The binder covers a largely hydrophobic stretch of β-sheet on Hfq, a bacterial RNA chaperone, with charged and polar side chains around its rim and the target's N-terminal segment off to one side. Every structure here is computed, and every effect on binding is a computational judgement of the modelled interface, not a measurement.

Target sequence: MLKKAIETPEKNSLSDIETDFVNHAIEKSKELTIFLVNGIKLEGTIIAMGSNSFLLKRDDNIQLVYKHSISTILPLDSTNFID

Starting binder, a three-helix minibinder of 94 residues: SSEERLAARLARMRRIFLKTIEDVFEFFKDIDDPEQAYEFVMNAISSFYDRWTSVVESGDLSEELAEKYNEQGDAVIEIAQEKLEEFLEAAANS

Backbone model:
């Protein structure tokens, strides 16, 4: 039953605020720009989050992105990124 | 009606969730990392559970009706869990 607790191990390297931001982006299927620390820019939608990574989808392509490689996450339409 | 809007919202959440599960399995089908696939799916299930129960609670429904919608969420989670078991079994046998 949904009323019983479902426990999963969570090993997130992000703070609670950063994790909430990413979870919100996943729920809203927000288009994001992700800047990596090496200067690479990625665009797409985060569809799933793991302990140390997430899956970024652009069109029909999915790639694994490690959380520690990220410098900045920017909503593609940042003026309308409202909860 | 407000209940019809709630039901439509829950149906969209179900559809998006099951699509996410399929996308995770598609990504990992040729990658020998069942532990990471497990983490992605279990995190998606936990997030789905939290969001589903929150949406049902926000609907101001009788306890009986809320439980019926939550039973529907349980069925969706069971589908995802069954698919995860099938994926992990296939990975172990490959």
């Amino acid at each position: 039953m949904l009323k019983k607790a479902i426990e999963t191990p969570e090993k997130n390297s992000l703070s609670d605020i950063e994790t909430d931001f990413v979870n919100h982006a996943i729920e809203k299927s927000k288009e994001l720009t992700i800047f990596l620390v090496n200067g690479i820019k990625l665009e797409g939608t985060i569809i799933a989050m793991g302990s140390n990574s997430f899956l970024l989808k652009r069109d029909d392509n999915i790639q694994l992105v490690y959380k520690h490689s990220i410098s900045t996450i920017l909503p593609l339409d940042s003026t309308n990124f409202i909860d | 009606s407000s209940e019809e809007r709630l039901a439509a919202r829950l149906a969209r959440m179900r559809r998006i969730f099951l699509k996410t599960i399929e996308d995770v399995f598609e990504f990992f089908k040729d990658i020998d990392d069942p532990e990471q696939a497990y983490e992605f799916v279990m995190n998606a299930i936990s997030s789905f559970y939290d969001r589903w129960t929150s949406v049902v609670e926000s609907g101001d429904l009788s306890e009986e009706l809320a439980e019926k919608y939550n039973e529907q969420g349980d069925a969706v989670i069971e589908i995802a869990q069954e698919k995860l078991e099938e994926f992990l079994e296939a990975a172990a046998n490959s």

At the start, the binder's F27 (helix 1) and F40 (helix 2) lie on the sheet around target L55 and L64. Binder D23 forms a salt bridge with target K57, while binder Q36, E39 and N43 hydrogen-bond to target S53, S51 and the M49 backbone, respectively. On helix 3, binder D74 meets target M1 and L2. Edits always refer to the binder, and each variant is built on the running best, initially the starting design.

Against the running best, the V24T/E39Q variant loses on predicted affinity. On helix 1, T24 sits closer to target L55 than valine does, but puts a hydroxyl beside that nonpolar side chain. On helix 2, Q39 only grazes target S51, giving up the glutamate's hydrogen bond. Either change could explain the loss, and neither is kept.

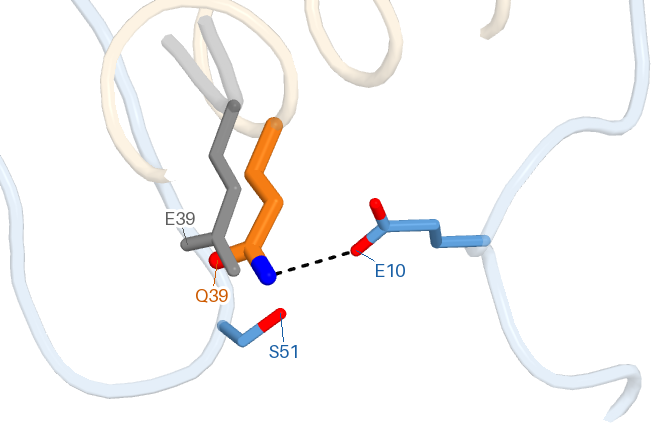
E39Q near target E10 and S51, with the old side chain in gray, the new one in orange and target residues in blue. These views use one predicted model apiece and draw its polar contacts as dashes; the text follows the consensus of the predictions, so the two can differ.

The W52Y/N70Y variant is predicted to bind about as strongly as the running best. Position 52 on helix 2 has no lasting contact with the target as either aromatic residue. On helix 3, Y70 reaches further than asparagine but only brushes target L2, which apparently adds little. The starting design stays.

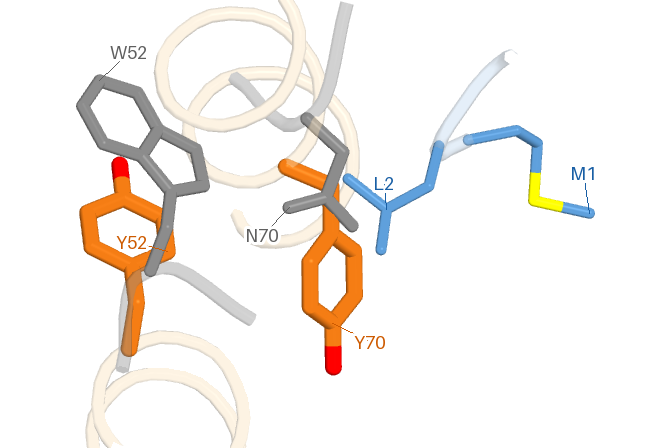
N70Y and W52Y with target M1 and L2.

Relative to the running best, I45V/I77V makes a roughly equivalent binder in the prediction. I45 on helix 2 and I77 on helix 3 have faint contacts with target I6 and L2, respectively, and the shorter valines lose them. These touches seem to matter little, and the edits are not kept.

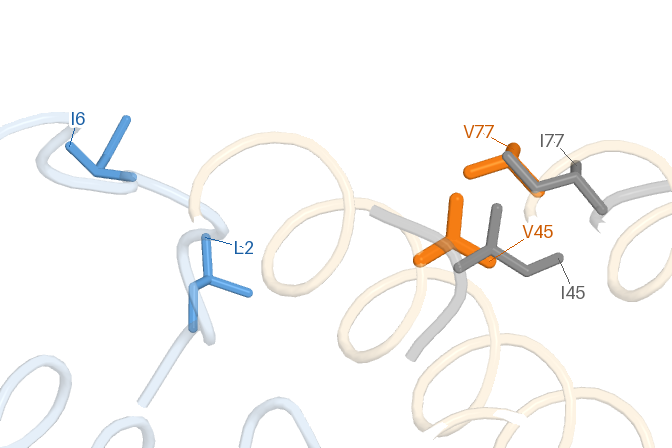
I77V and I45V with target L2 and I6.

Carrying V24Y/M42Y/G73L/D74Y, the binder is predicted to underperform the running best by a wide margin. No reliable bound structure emerges, so the new contacts are unknown. All four edits add bulk: V24 lies near target A48 and L55, M42 grazes target T8, G73 has no partner, and D74 hydrogen-bonds to the target's L2 backbone. Crowding or a disturbed fold is plausible, but no single edit can be blamed.

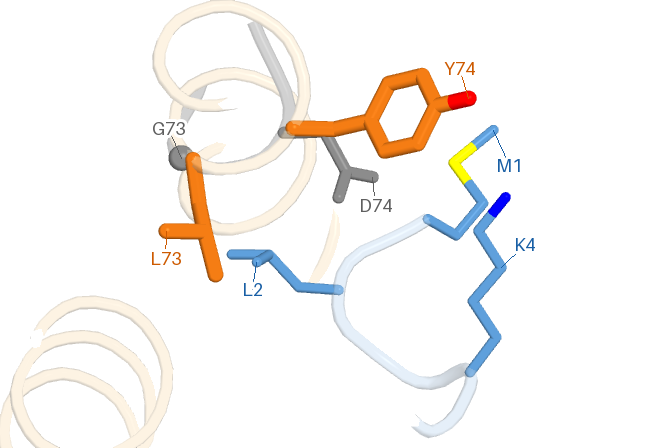
D74Y and G73L laid onto the earlier design's pose, with target M1, L2 and K4.

Predicted binding with E71R/G73K holds. Both edits add positive charge to helix 3. R71 gives up the glutamate's slight touch on target M1, and K73, like the glycine, finds no partner. The tie suggests that glycine is not essential at 73, and the running best is unchanged.

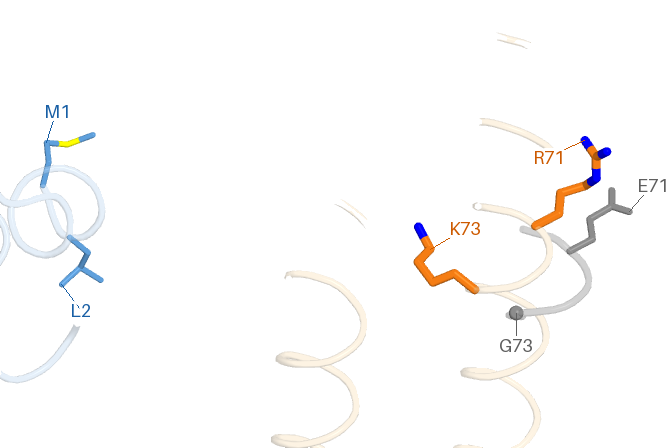
E71R and G73K with target M1 and L2.

The T20R/N70D variant wins on predicted affinity by a large margin. On helix 1, T20 only skims target I47 and A48. R20 lays its long aliphatic stem against target I26 and I47 and hydrogen-bonds to S29 and the I26 backbone. Arginine suits a spot where a nonpolar surface ends in hydrogen-bond acceptors. Binder E39 also gains a bond to the target's S51 backbone. Position 70 stays clear of the target, so R20 is the likelier source of the gain. Both edits enter the running best.

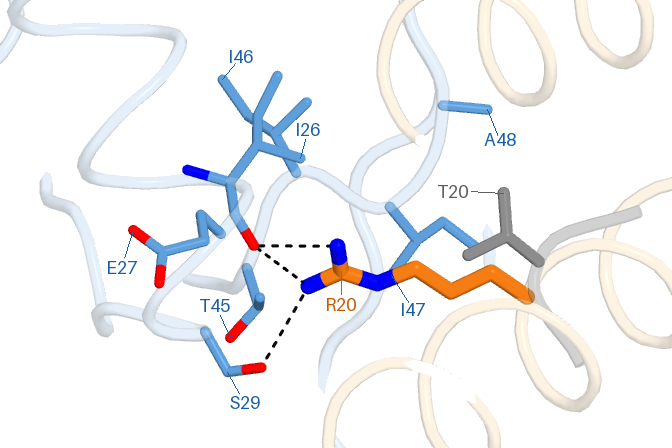
T20R with target I26, E27, S29, I47 and A48.

The R20I/E39R variant is expected to bind far less strongly than the running best. I20 keeps contact with target I47 but cannot make the arginine's hydrogen bonds. R39 leaves target G50 and S51 for a salt bridge with E10, and the binder settles differently, with its E78 pairing with target K3. The new salt bridges apparently do not repay the lost hydrogen bonds.

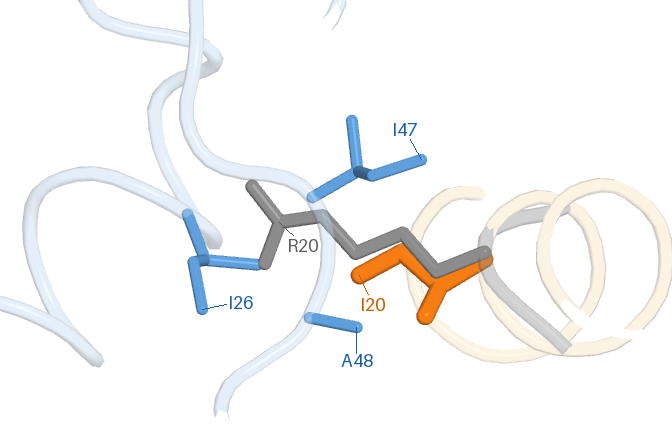
R20I with target I26, I47 and A48, the old binder laid onto the new pose.

R20T/A91M makes the design a poorer predicted binder than the running best. Back as threonine, position 20 loses its bonds to target I26 and S29 and only skims I47 and A48, and the binder moves on the target. Position 91, at the end of helix 3, is away from the interface as either residue. D70 is still present, which strengthens the case that the earlier gain comes from R20.

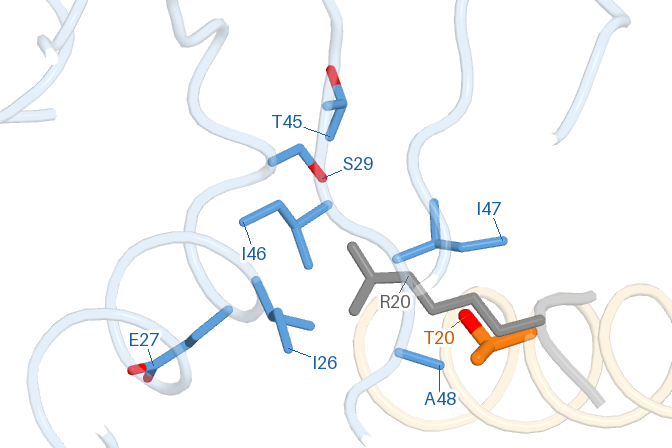
R20T with target I26, S29, I47 and A48.

With D23E/Q36M, the binder underperforms the running best in modelled binding. The longer E23 keeps the salt bridge to target K57 and the contact with I47, but loses I62. M36 still rests against target L64 but cannot replace the glutamine's hydrogen bond to S53. Binder R20 also lets go of the target's I26 backbone. Preserving charge at 23 and approximate size at 36 is apparently not enough.

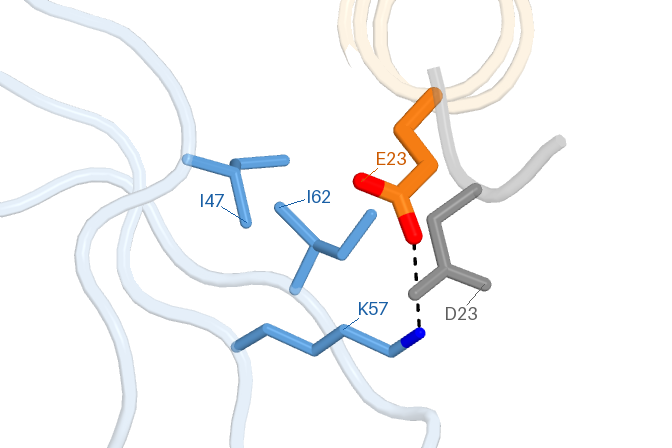
D23E with target I47, K57 and I62.

Predicted binding with D23V/F27A worsens sharply. The variant has no dependable placement on the target. Valine removes the charge that pairs with target K57, and alanine removes the ring that covers target L55, I62, Q63 and L64. These neighbours on helix 1 probably form an anchor, though their shares of the loss cannot be separated.

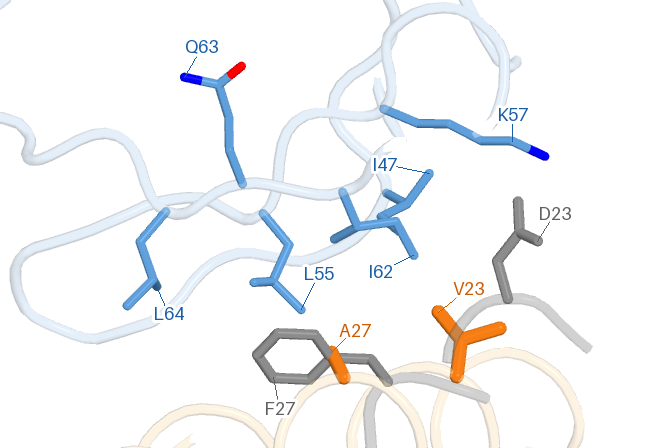
F27A and D23V with target I47, L55, K57, I62, Q63 and L64.

Against the running best, the R12P/F27Y variant ties on predicted affinity. Y27 keeps the ring against target L55, I62 and Q63, though not L64, so the site seems to accept an added hydroxyl. P12 drops the arginine's light contact with target E27 and K28. Proline usually strains a helix, yet no net cost shows here. Neither edit is carried forward.

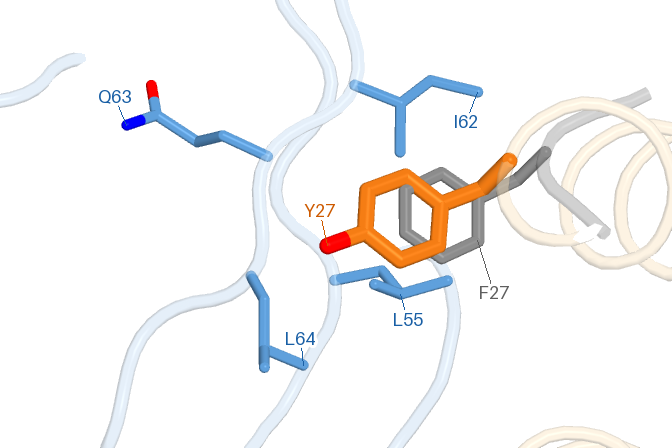
F27Y with target L55, I62, Q63 and L64.

The R20Q/D23Y variant is predicted to bind much more weakly than the running best. Q20 still touches target I26 and bonds to the I47 backbone, but loses the arginine's bonds to I26 and S29. Y23 lies against target I47, K57 and I62 with no charge to offer the lysine. Nonpolar contact seems a poor substitute for these polar links.

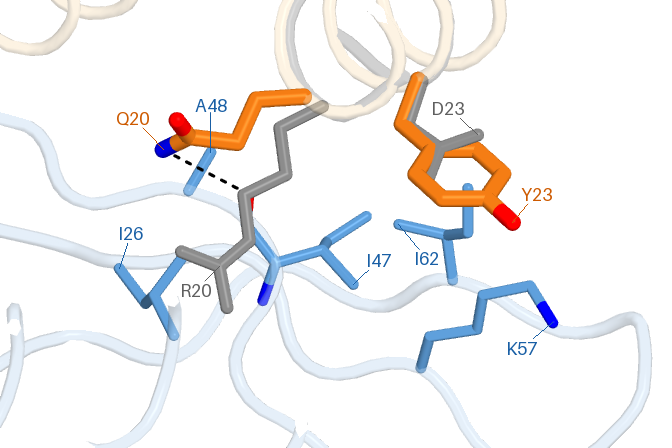
R20Q and D23Y with target I26, I47, A48, K57 and I62, the old binder laid onto the new pose.

Relative to the running best, R9Q/F27N/E39R/R51L makes a far poorer predicted binder. No trustworthy complex is obtained. In the running best, binder R9 (helix 1) and R51 (helix 2) both form salt bridges with target E27, and both lose their charge here. N27 offers a small polar group to the hydrophobic sheet, and R39 replaces the partner of target S51. Any of these could contribute.

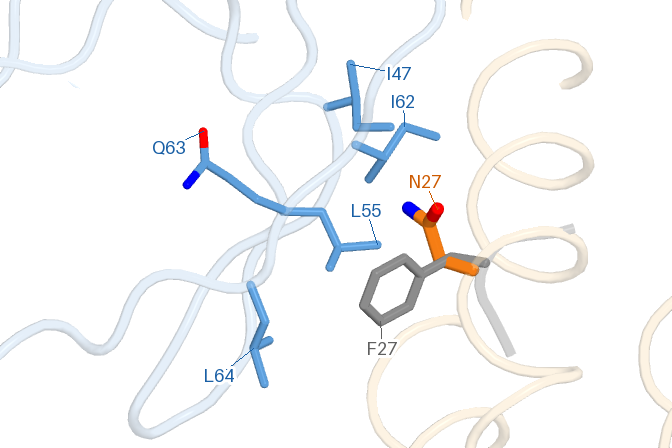
F27N laid onto the earlier design's pose, with target I47, L55, I62, Q63 and L64.

The binder carrying F27L/F40L falls short of the running best in predicted binding. L27 keeps target L55 and I62 but no longer reaches Q63 or L64. L40 keeps target A48, M49 and L55 but loses G50, S53, F54 and L64. Both positions remain hydrophobic, so the likely cost is the sheet area that a broad ring covers and a leucine does not.

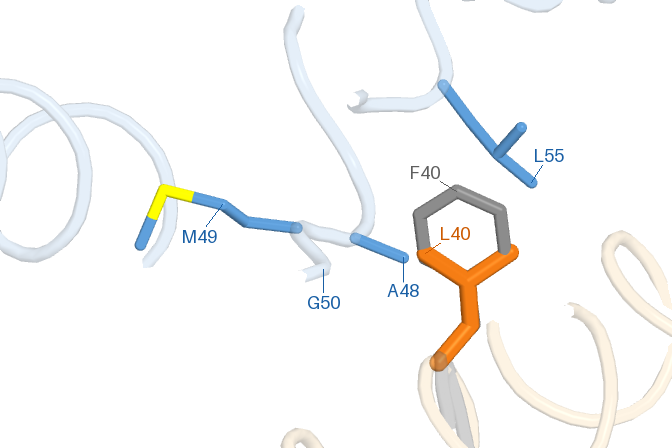
F40L with target A48, M49, G50 and L55, the old binder laid onto the new pose.

Computed binding with Q36N/E39R/N43E/R51F worsens greatly. With no credible bound arrangement, only the old contacts can be read. The edited residues line helix 2 and form polar links to target S53, S51, the M49 backbone and E27, in that order. Shortening one, reversing the charge of the next, adding a charge to the third and making the last aromatic probably dismantles this row.

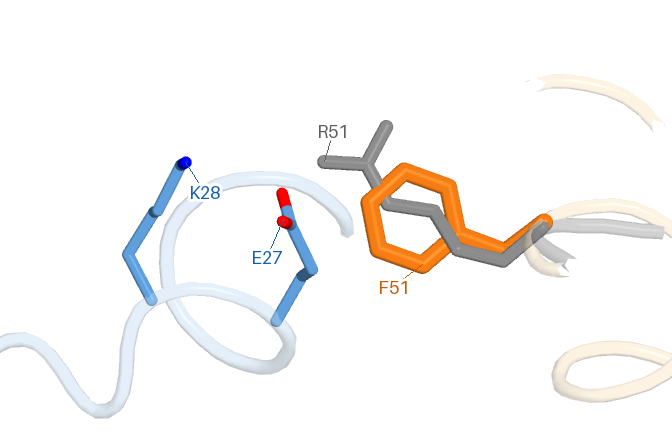
R51F laid onto the earlier design's pose, with target E27 and K28.

The R20Q/M42Q variant loses heavily to the running best on predicted affinity. Q20 again bonds to the target's I47 backbone in place of I26 and S29, while Q42 on helix 2 gains only a glancing contact with target E7 and P9. The binder repositions, bringing its Y49 and D74 against target L2. With D23 intact this time, the result again points to the missing arginine.

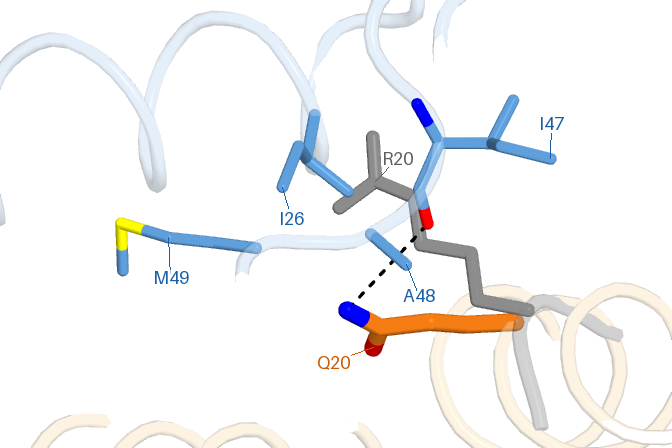
R20Q with target I26, I47, A48 and M49, the old binder laid onto the new pose.

The P34A/T53A/S54R/D70Y variant is predicted to bind more strongly than the running best. On helix 2, S54 has no target partner, whereas the longer, positive R54 forms a salt bridge with target E27. Positions 34 and 53 stay off the interface, and Y70 brushes target L2, as in the earlier tie. The salt bridge is the most evident explanation, but the binder also shifts and no edit is isolated. All four join the running best.

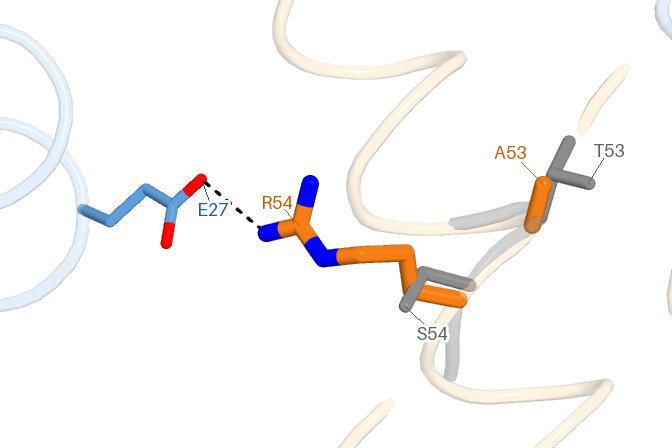
S54R and T53A with target E27, the old binder laid onto the new pose.

Relative to the running best, D30S/Y49R makes a better predicted binder. Position 30 on helix 1 is clear of the target before and after, and R49 on helix 2 gives up the tyrosine's contact with target L2. Elsewhere, binder F28 comes against target L55, while binder R20 loses its nonpolar contact with target I26, and binder Q36 and F40 lose L64. The contacts do not clearly explain the gain. Both edits are kept.

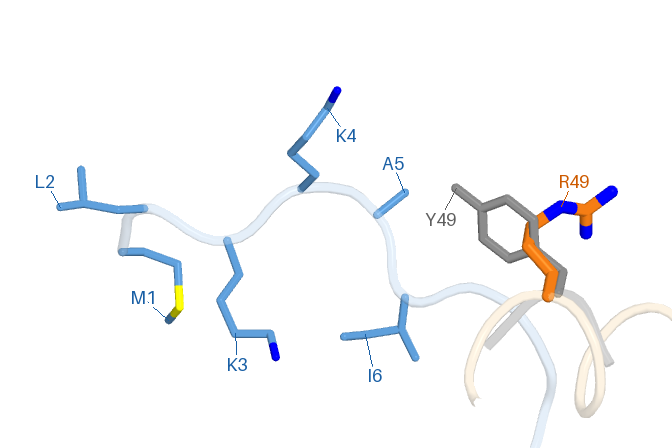
Y49R with target residues M1 through I6.

This last variant is the overall best. It differs from the start by T20R/D30S/P34A/Y49R/T53A/S54R/N70Y and is predicted to bind far better, with a confidently modelled interface.

Final sequence: SSEERLAARLARMRRIFLKRIEDVFEFFKSIDDAEQAYEFVMNAISSFRDRWARVVESGDLSEELAEKYYEQGDAVIEIAQEKLEEFLEAAANS

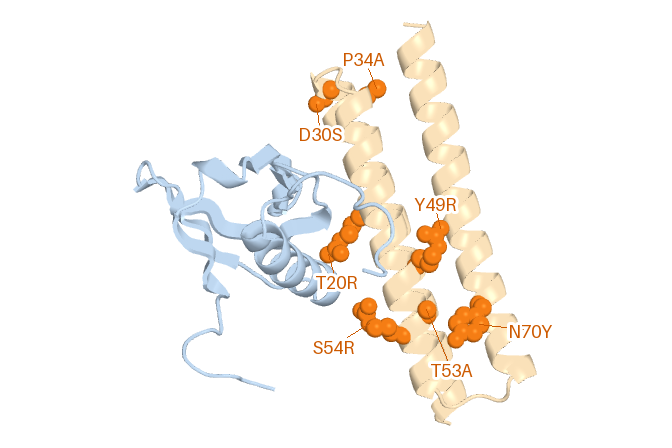
The final complex, with the target in pale blue, the binder in pale orange and side chains that differ from the start as orange spheres.

The predictions favor a binder that covers the target's sheet around L55 with aromatic rings at positions 27 and 40, supported by binder V24 and F28. Tyrosine appears acceptable at 27, whereas variants with smaller residues at 27, or at both sites, fare worse.

Around that core, they favor polar side chains with the reach to meet specific partners. The clearest case is arginine at 20, which lies along target I47 and bonds to S29 and the I26 backbone; every variant that replaces it is predicted to bind more weakly. Aspartate at 23 pairs with target K57, and binder Q36, E39 and N43 bond to target S53, S51 and the M49 backbone. Arginines at 51 and 54 suit target E27. Contact with the target's N-terminal segment appears dispensable and is absent from the final design's main contacts.

The changes to avoid are shrinking the rings, replacing R20 or D23, swapping E39 for glutamine or arginine, and adding several bulky residues at once. Since every variant combines edits, each of these preferences is an inference from predicted structures.